# Nanobody replacements against the FUB1 carrier domain

The target is the carrier domain of the reducing polyketide synthase FUB1 from Gibberella moniliformis.

Target sequence: EVYEIVLQQLLEGVSKIIKADVEDMDSRKSLPALGIDSLVAIEIRTWLLKEFQADLSVFDIVSNDPLTGFAKKVMAKS

Starting nanobody, numbered sequentially along the chain: QVQLVESGGGLVQAGGSLRLSCAASGFTISDKVNHWYRQAPGKEREWVAAIIGIGGTIHYADSVKGRFTISRDNAKNTVYLQMNSLKPEDTAVYYCNVFEDRPSGKIRLYWGQGTQVTVSA

This is the structural model for those sequences.
Amino acid sequence: EVYEIVLQQLLEGVSKIIKADVEDMDSRKSLPALGIDSLVAIEIRTWLLKEFQADLSVFDIVSNDPLTGFAKKVMAKS
Amino acid sequence: QVQLVESGGGLVQAGGSLRLSCAASGFTISDKVNHWYRQAPGKEREWVAAIIGIGGTIHYADSVKGRFTISRDNAKNTVYLQMNSLKPEDTAVYYCNVFEDRPSGKIRLYWGQGTQVTVSA
């Protein structure tokens, strides 16, 4: 599905922001579980607006949704 | 050993056609997410097309819809991109990419080295 494309792009983008290898990420974890705090979430929000034209709040980004569900949310808001 | 190898790039005049191939070895592509990306000089890498999983569901970027066709030959473990009605703005290095999101949550990501496509006016 299209969300798998978005999931891949999210994993690649987030990994660059936090300076991690994409293959060390886990799609079943939330962004906070991967170590994303509120300050890093601001950077992710800016990136999501730029890359996906998706207007998510910092609260959406720091939610406990697994990345698979988060990708669907990004798709819905783009 | 795991490898993706693109081929089929070259120089073509606007309005022309090229067919790109991406041969995979060391893993099976048929149950994974298969992509073409491209990167023009001085620009960020851009997603072009995908063929997804065993069902072979296909998606395209708006900029290439109606002109490009992605396909896959599972027996040859190869993904193709047929590019018709080429424009100078299609000039880029084209990369194939395979993405696997395993049920465990583990991620595998494979990139080829790219093949140059140049479209002259």
């Amino acid at each position: 599905e299209v969300y798998e494309i978005v999931l891949q792009q999210l994993l690649e983008g987030v990994s660059k922001i936090i300076k991690a290898d994409v293959e060390d990420m886990d799609s079943r974890k939330s962004l906070p579980a991967l170590g994303i705090d509120s300050l890093v979430a601001i950077e992710i929000r800016t990136w999501l607006l730029k890359e996906f034209q998706a207007d998510l709040s910092v609260f959406d980004i720091v939610s406990n949704d697994p990345l698979t569900g988060f990708a669907k949310k990004v798709m819905a808001k783009s | 050993q795991v490898q993706l190898v693109e081929s089929g790039g070259g120089l073509v005049q606007a309005g022309g056609s090229l067919r790109l191939s991406c041969a995979a070895s060391g893993f099976t592509i048929s149950d994974k997410v298969n992509h073409w990306y491209r990167q023009a000089p001085g620009k960020e890498r851009e997603w072009v097309a995908a063929i997804i999983g065993i069902g072979g569901t296909i998606h395209y970027a708006d900029s290439v819809k109606g002109r490009f066709t992605i396909s896959r030959d599972n027996a040859k473990n190869t993904v193709y991109l047929q590019m018709n009605s080429l424009k100078p703005e299609d000039t880029a290095v084209y990369y194939c990419n395979v993405f696997e999101d395993r049920p465990s949550g583990k991620i595998r990501l494979y990139w080829g080295q790219g093949t140059q496509v140049t479209v002259s006016a």

All structures and binding effects described here are predicted by computation, and none has been measured in a laboratory.

## 1. G105K

Q: What does G105K, in the binder's CDR3 loop, do to the starting design?

A: It is expected to reduce affinity, so the starting design remains the parent, the best design so far. The G105 backbone hydrogen bonds to the backbone of target S27, an approach that may leave little room for lysine. The mutant cannot be placed reliably, so this is an inference.

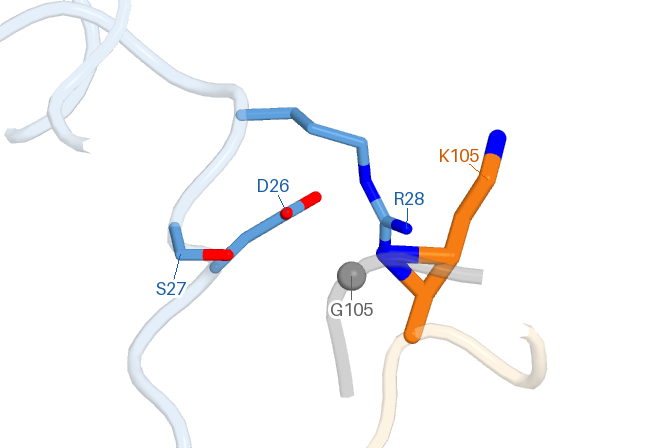
G105K near target D26, S27 and R28, with the old side chain gray, the new one orange and target residues blue. These views use one predicted model apiece and draw its polar contacts as dashes; the text follows the consensus of the predictions, so the two can differ.

## 2. V33K/F99R

Q: How does V33K/F99R, in CDR1 and CDR3, compare with the parent?

A: It ranks lower. In the parent, V33 rests against target E4, and F99 covers target Q8 and L11. Flexible, charged side chains may fit this helix less well than hydrophobic ones, but the mutant's position is uncertain and neither replacement is tested alone.

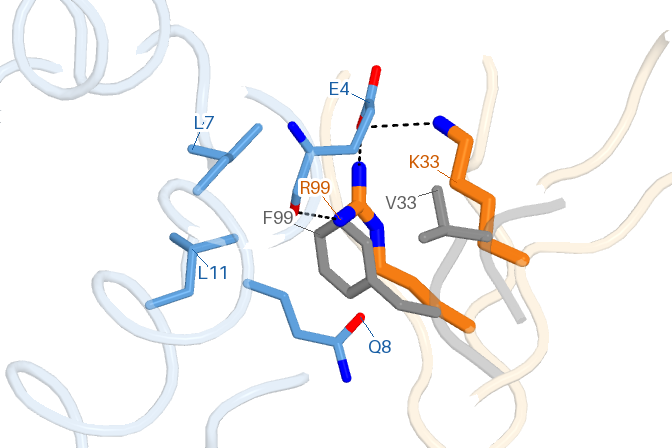
V33K/F99R with target E4, L7, Q8 and L11.

## 3. T57S/D101A/R102P/L109N

Q: What follows from T57S/D101A/R102P/L109N, spanning CDR2 and CDR3?

A: The modelled interaction gets weaker. Binder T57 has no stable contact, but D101 hydrogen bonds to target S27 and pairs with R28, the binder's R102 also has a backbone hydrogen bond with R28, and L109 lies against target E12 and V22. Alanine cannot supply aspartate's polar contacts, and proline may distort the loop, though no dependable arrangement emerges to show this.

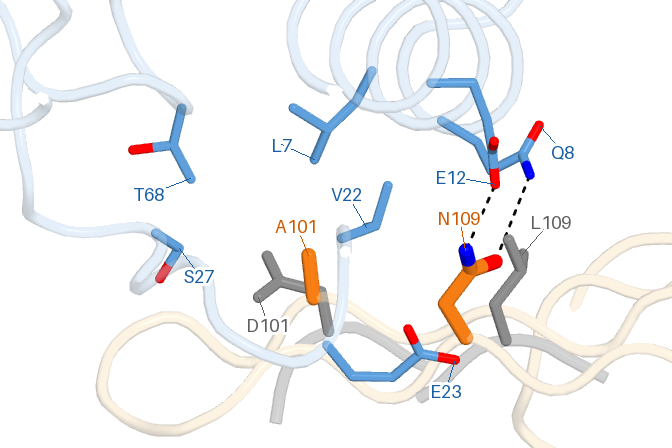
D101A/L109N with target L7, E12, V22, E23 and S27.

## 4. I107P

Q: What is the effect of I107P in CDR3?

A: It is predicted to be damaging. I107 sits against the hydrophobic target residues L11 and V22. Proline has less reach and constrains the backbone, either of which could spoil that fit. Its own contacts cannot be assigned.

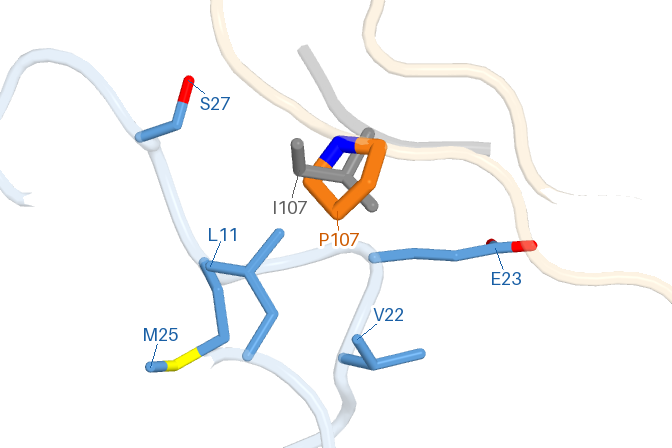
I107P with target L11, V22, E23, M25 and S27.

## 5. V33A/N97Y/R102N/R108G

Q: How does V33A/N97Y/R102N/R108G, in CDR1 and CDR3, fare?

A: This set is expected to hurt, and its binding geometry is unresolved. Alanine shortens the side chain touching target E4, while bulky tyrosine replaces a hydrogen bond partner of target Q8. The binder also gives up R102, beside target R28, and R108, which grazes target E23. Any of these could contribute.

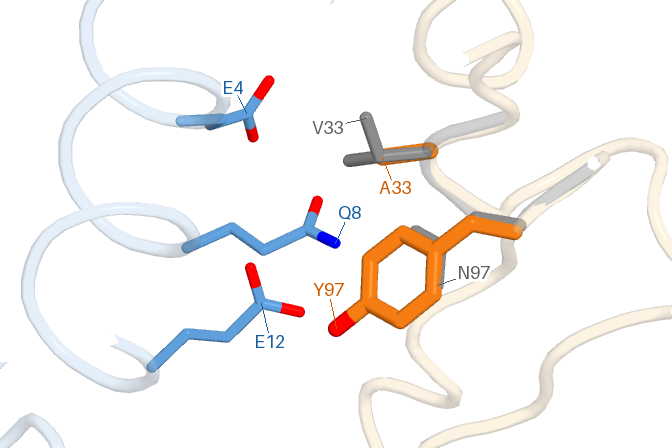
V33A/N97Y laid onto the earlier design's pose, with target E4, Q8 and E12.

## 6. D101N/L109M

Q: What does the CDR3 pair D101N/L109M do?

A: It is expected to enhance affinity greatly and becomes the parent. N101 keeps the contact with target L7 and the hydrogen bond to S27, but loses the salt bridge to target R28, which gains a backbone hydrogen bond with binder S104. M109 preserves leucine's contacts with target E12, V22 and E23. A neutral amide may let the loop settle better, although the two replacements are not separated.

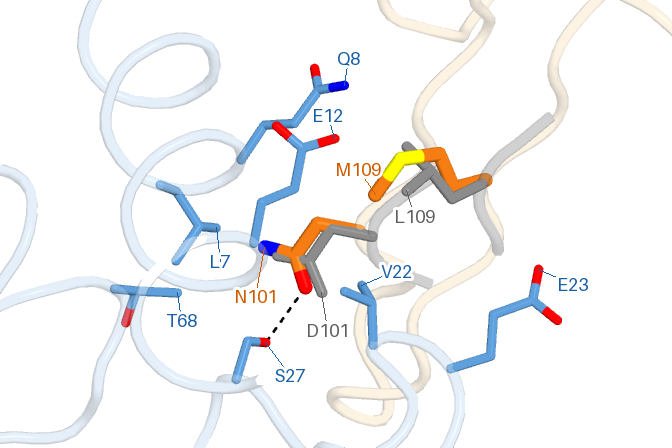
D101N/L109M with target L7, E12, V22, E23 and S27.

## 7. S104G

Q: What happens with S104G in CDR3?

A: The modelled interaction gets much weaker. The backbone hydrogen bond to target R28 survives, so the contacts do not explain the drop. Glycine may make the loop more mobile and its bound shape costlier to hold.

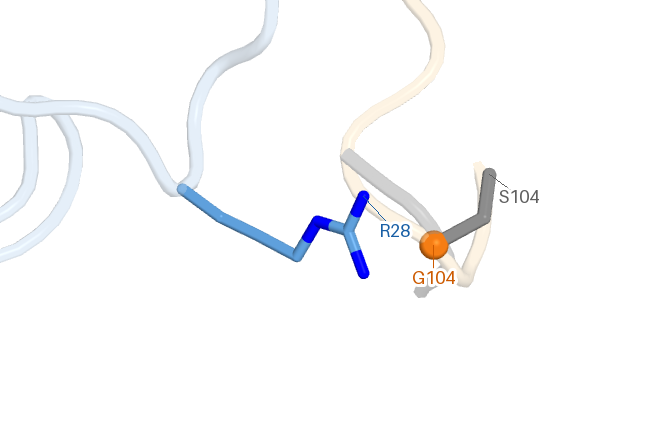
S104G beside target R28.

## 8. R108Y

Q: Where does R108Y, also in CDR3, rank?

A: It ranks lower than the parent. Both side chains only brush target E23. Elsewhere, binder I52 gains contact with target E4, while F99 loses target L7. That shift, or the loss of positive charge near an acidic stretch, may be responsible.

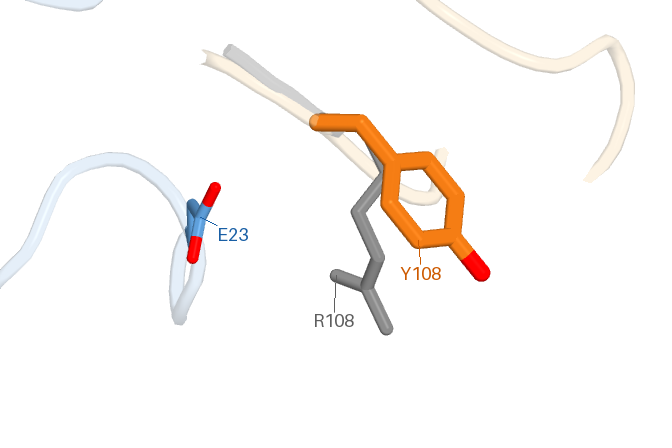
R108Y beside target E23.

## 9. M109V

Q: What does M109V change in CDR3?

A: It is predicted to be tolerated, ranking about level with the parent, which keeps M109. Valine loses the side-chain contacts with target E12 and V22 but retains the backbone hydrogen bond to E23. Methionine's length therefore seems dispensable.

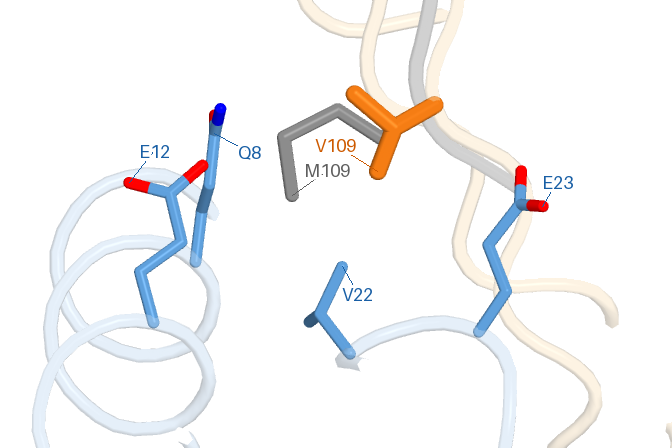
M109V with target Q8, E12, V22 and E23.

## 10. N101A/R102S/P103S/M109N

Q: How does CDR3 respond to N101A/R102S/P103S/M109N?

A: The mutant is expected to reduce affinity sharply. In the parent, R102 now has no lasting contact and P103 only skims target R28. Likelier causes are the loss of the N101 amide that bonds to target S27, or a polar residue at 109 beside target V22. Removing proline could also loosen the loop, but no trustworthy placement is available to decide.

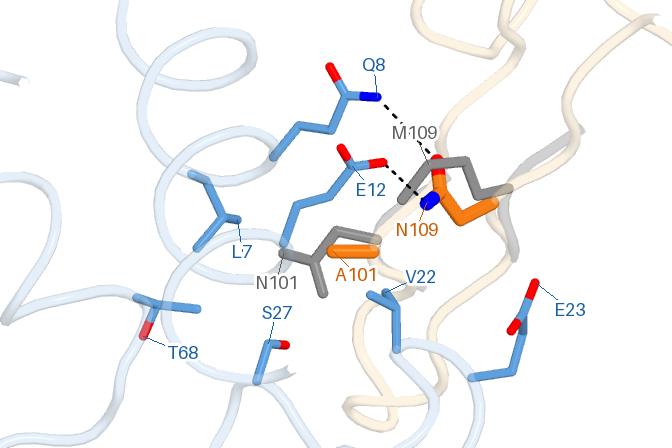
N101A/M109N with target L7, E12, V22, E23 and S27.

## 11. S104Q

Q: What is predicted for S104Q in CDR3?

A: It is predicted to be very damaging. Serine's backbone hydrogen bond to target R28 cannot be confirmed for glutamine, because the complex is too uncertain. With both glycine and glutamine ranking far lower, this turn may need serine's particular size and conformational preferences.

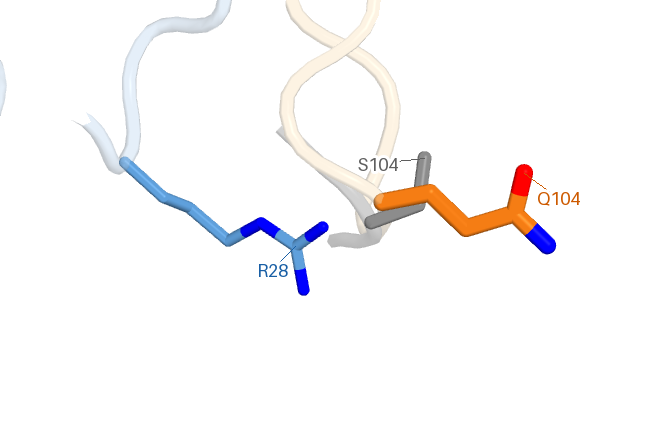
S104Q beside target R28.

## 12. H35A/G55D/T57N/M109V

Q: What comes of H35A/G55D/T57N/M109V, across all three CDRs?

A: It ranks higher, and all four replacements pass into the parent. A35 gives up histidine's contacts with target I5 and Q8, binder positions 55 and 57 still make no steady contact, and V109 keeps the backbone bond to target E23. Binder W111 gains a hydrogen bond to target E12 and F99 reaches target E4, while H59 loses target I5 and I107 loses target V22. The benefit may come from this resettling, with no single replacement clearly responsible.

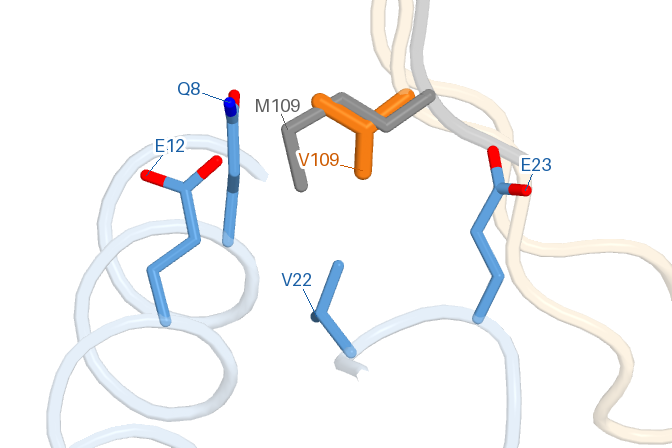
M109V with target Q8, E12, V22 and E23.

## 13. A50F

Q: How does A50F in CDR2 compare?

A: Predicted affinity is essentially unchanged, and the parent keeps A50. Either residue touches target I5. With the larger ring, binder Y37 gains hydrogen bonds to target Q8 and Q9, and I52 moves from target E1 to E4, but W47 loses target I5 and F99 loses target E4. The gains and losses appear to cancel.

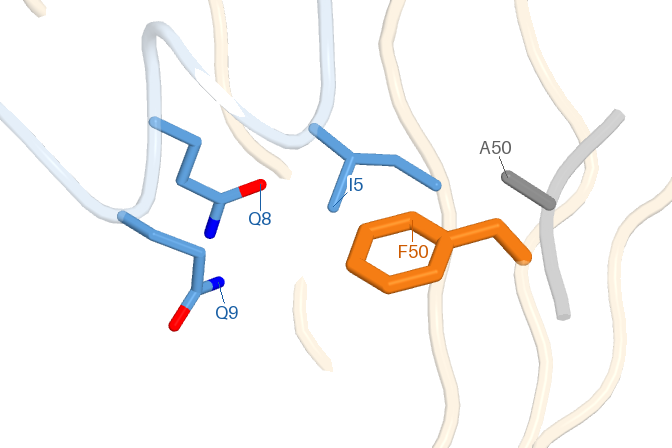
A50F with target I5, Q8 and Q9.

## 14. V33T/A35H/N101V/V109N

Q: What does V33T/A35H/N101V/V109N, in CDR1 and CDR3, do?

A: It is expected to hurt considerably. V101 loses the hydrogen bond to target S27 and hardly reaches L7, while binder T33 makes only faint contact with target E4. The restored H35 touches target I5, and N109 trades the backbone bond to target E23 for hydrogen bonds to Q8 and E12 and contact with V22. These additions apparently cannot make up for the lost loop anchors.

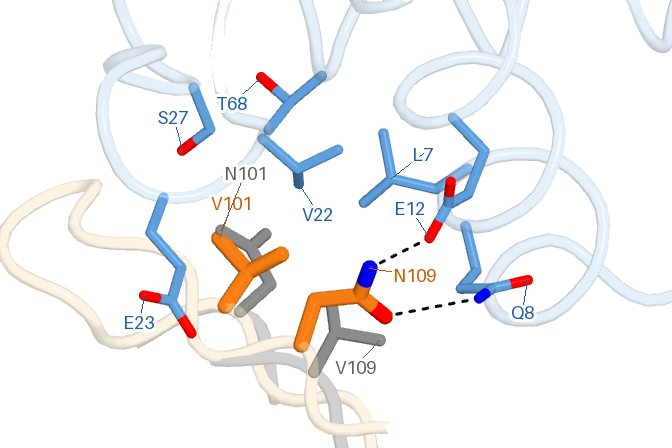
N101V/V109N with target L7, Q8, E12, V22, E23 and S27.

## 15. A35H/N101E/R102L/V109L

Q: Where does A35H/N101E/R102L/V109L, in the same loops, rank?

A: It ranks far lower. E101 hydrogen bonds to target Y3 and S27, H35 regains target Q8, and L109 meets target V22, while L102 makes no stable contact. However, W111 loses its bond to target E12 and F99 leaves target E4. The contacts alone hardly explain so large a drop, but placing a charge against hydrophobic target L7 may be costly.

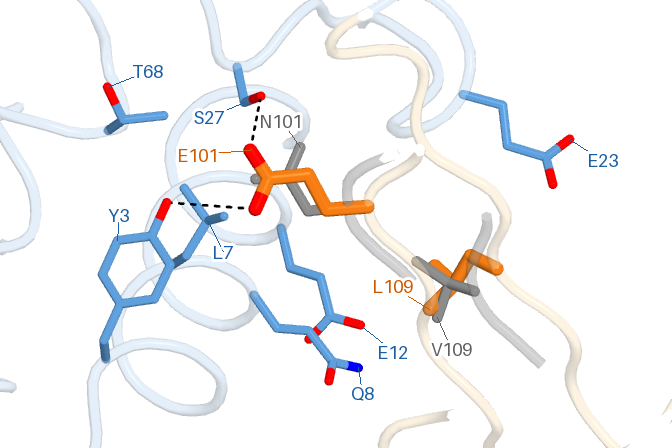
N101E/V109L with target Y3, L7, E12, E23 and S27.

## 16. R102A

Q: What is the effect of R102A in CDR3?

A: It is expected to help and is carried forward. Neither residue holds a steady contact with the target, so the effect is probably indirect. Binder I107 regains target V22, W47 gains target V2, and I52 shifts from target E1 and I5 to E4, while A50 loses target I5. Trimming a long, unengaged side chain may let the loop seat better.

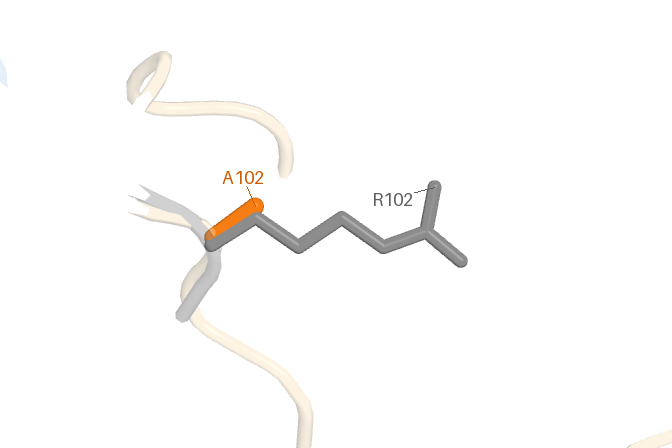
R102A, with no target residue near enough to draw.

## 17. G105E

Q: What happens with G105E in CDR3?

A: The modelled interaction gets far weaker, and the parent stands. The backbone bond to target S27 disappears, as do those from binder S104 to target R28 and from V109 to target E23. Binder I107 slides from target V22 to M25, and K106 forms a salt bridge with target D24. Together with G105K, this suggests that a long side chain here displaces the loop, whichever charge it carries.

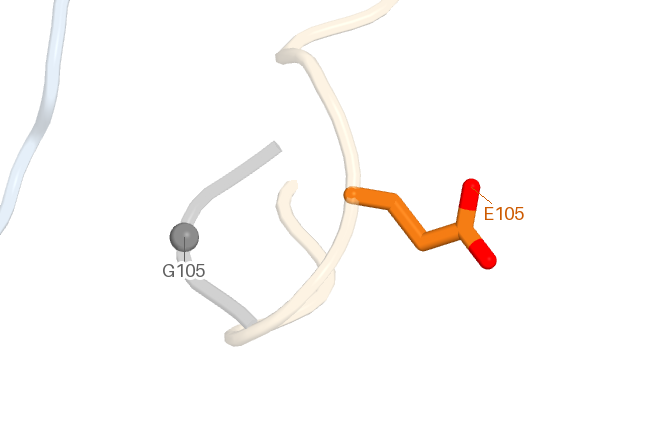
G105E, with the old binder laid onto the new pose and no target residue near enough to draw.

## The resulting design

The best design is mutant 16, which carries H35A/G55D/T57N/D101N/R102A/L109V relative to the start. It ranks far higher than the starting nanobody, and its interface is predicted with confidence.

Final sequence: QVQLVESGGGLVQAGGSLRLSCAASGFTISDKVNAWYRQAPGKEREWVAAIIGIDGNIHYADSVKGRFTISRDNAKNTVYLQMNSLKPEDTAVYYCNVFENAPSGKIRVYWGQGTQVTVSA

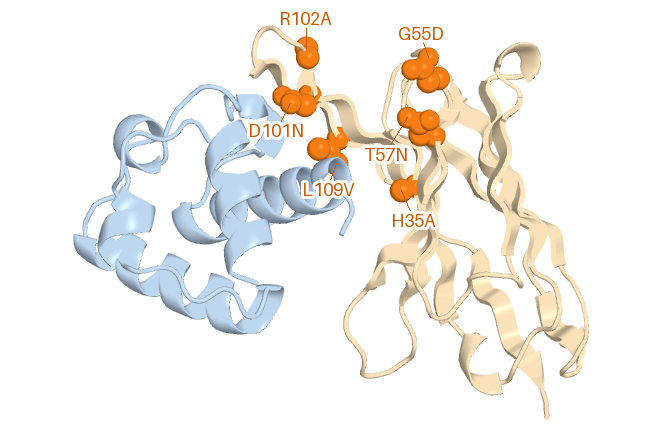
The final complex, with the target pale blue, the binder pale orange and side chains that differ from the start as orange spheres.

## What this target wants from a binder

The predictions favor a CDR3 whose backbone follows the target, with binder S104, G105 and V109 bonded to target R28, S27 and E23, respectively. They favor serine at 104, glycine at 105 and, on the evidence of combined replacements, a neutral amide at 101 that touches target L7 and bonds to S27. Alanine is preferred to arginine at 102, and either valine or methionine serves at 109.

The favored hydrophobic contacts are binder F99 against target L7, Q8 and L11, and I107 against target L11 and V22. Around them, binder V33, W47, I52 and H59 cover the target's N-terminal end, while N97 and W111 hydrogen bond to target Q8 and E12. Binder E44 lies near target E51, a possible repulsion that remains untested.

The predictions argue against long, charged side chains at 105, glycine or glutamine at 104, proline at 107 and tyrosine at 108. Combinations with alanine, valine or glutamate at 101, asparagine at 109, or positive charges at 33 and 99 also rank lower. They favor preserving the loop's backbone fit over adding side-chain hydrogen bonds or salt bridges at its expense.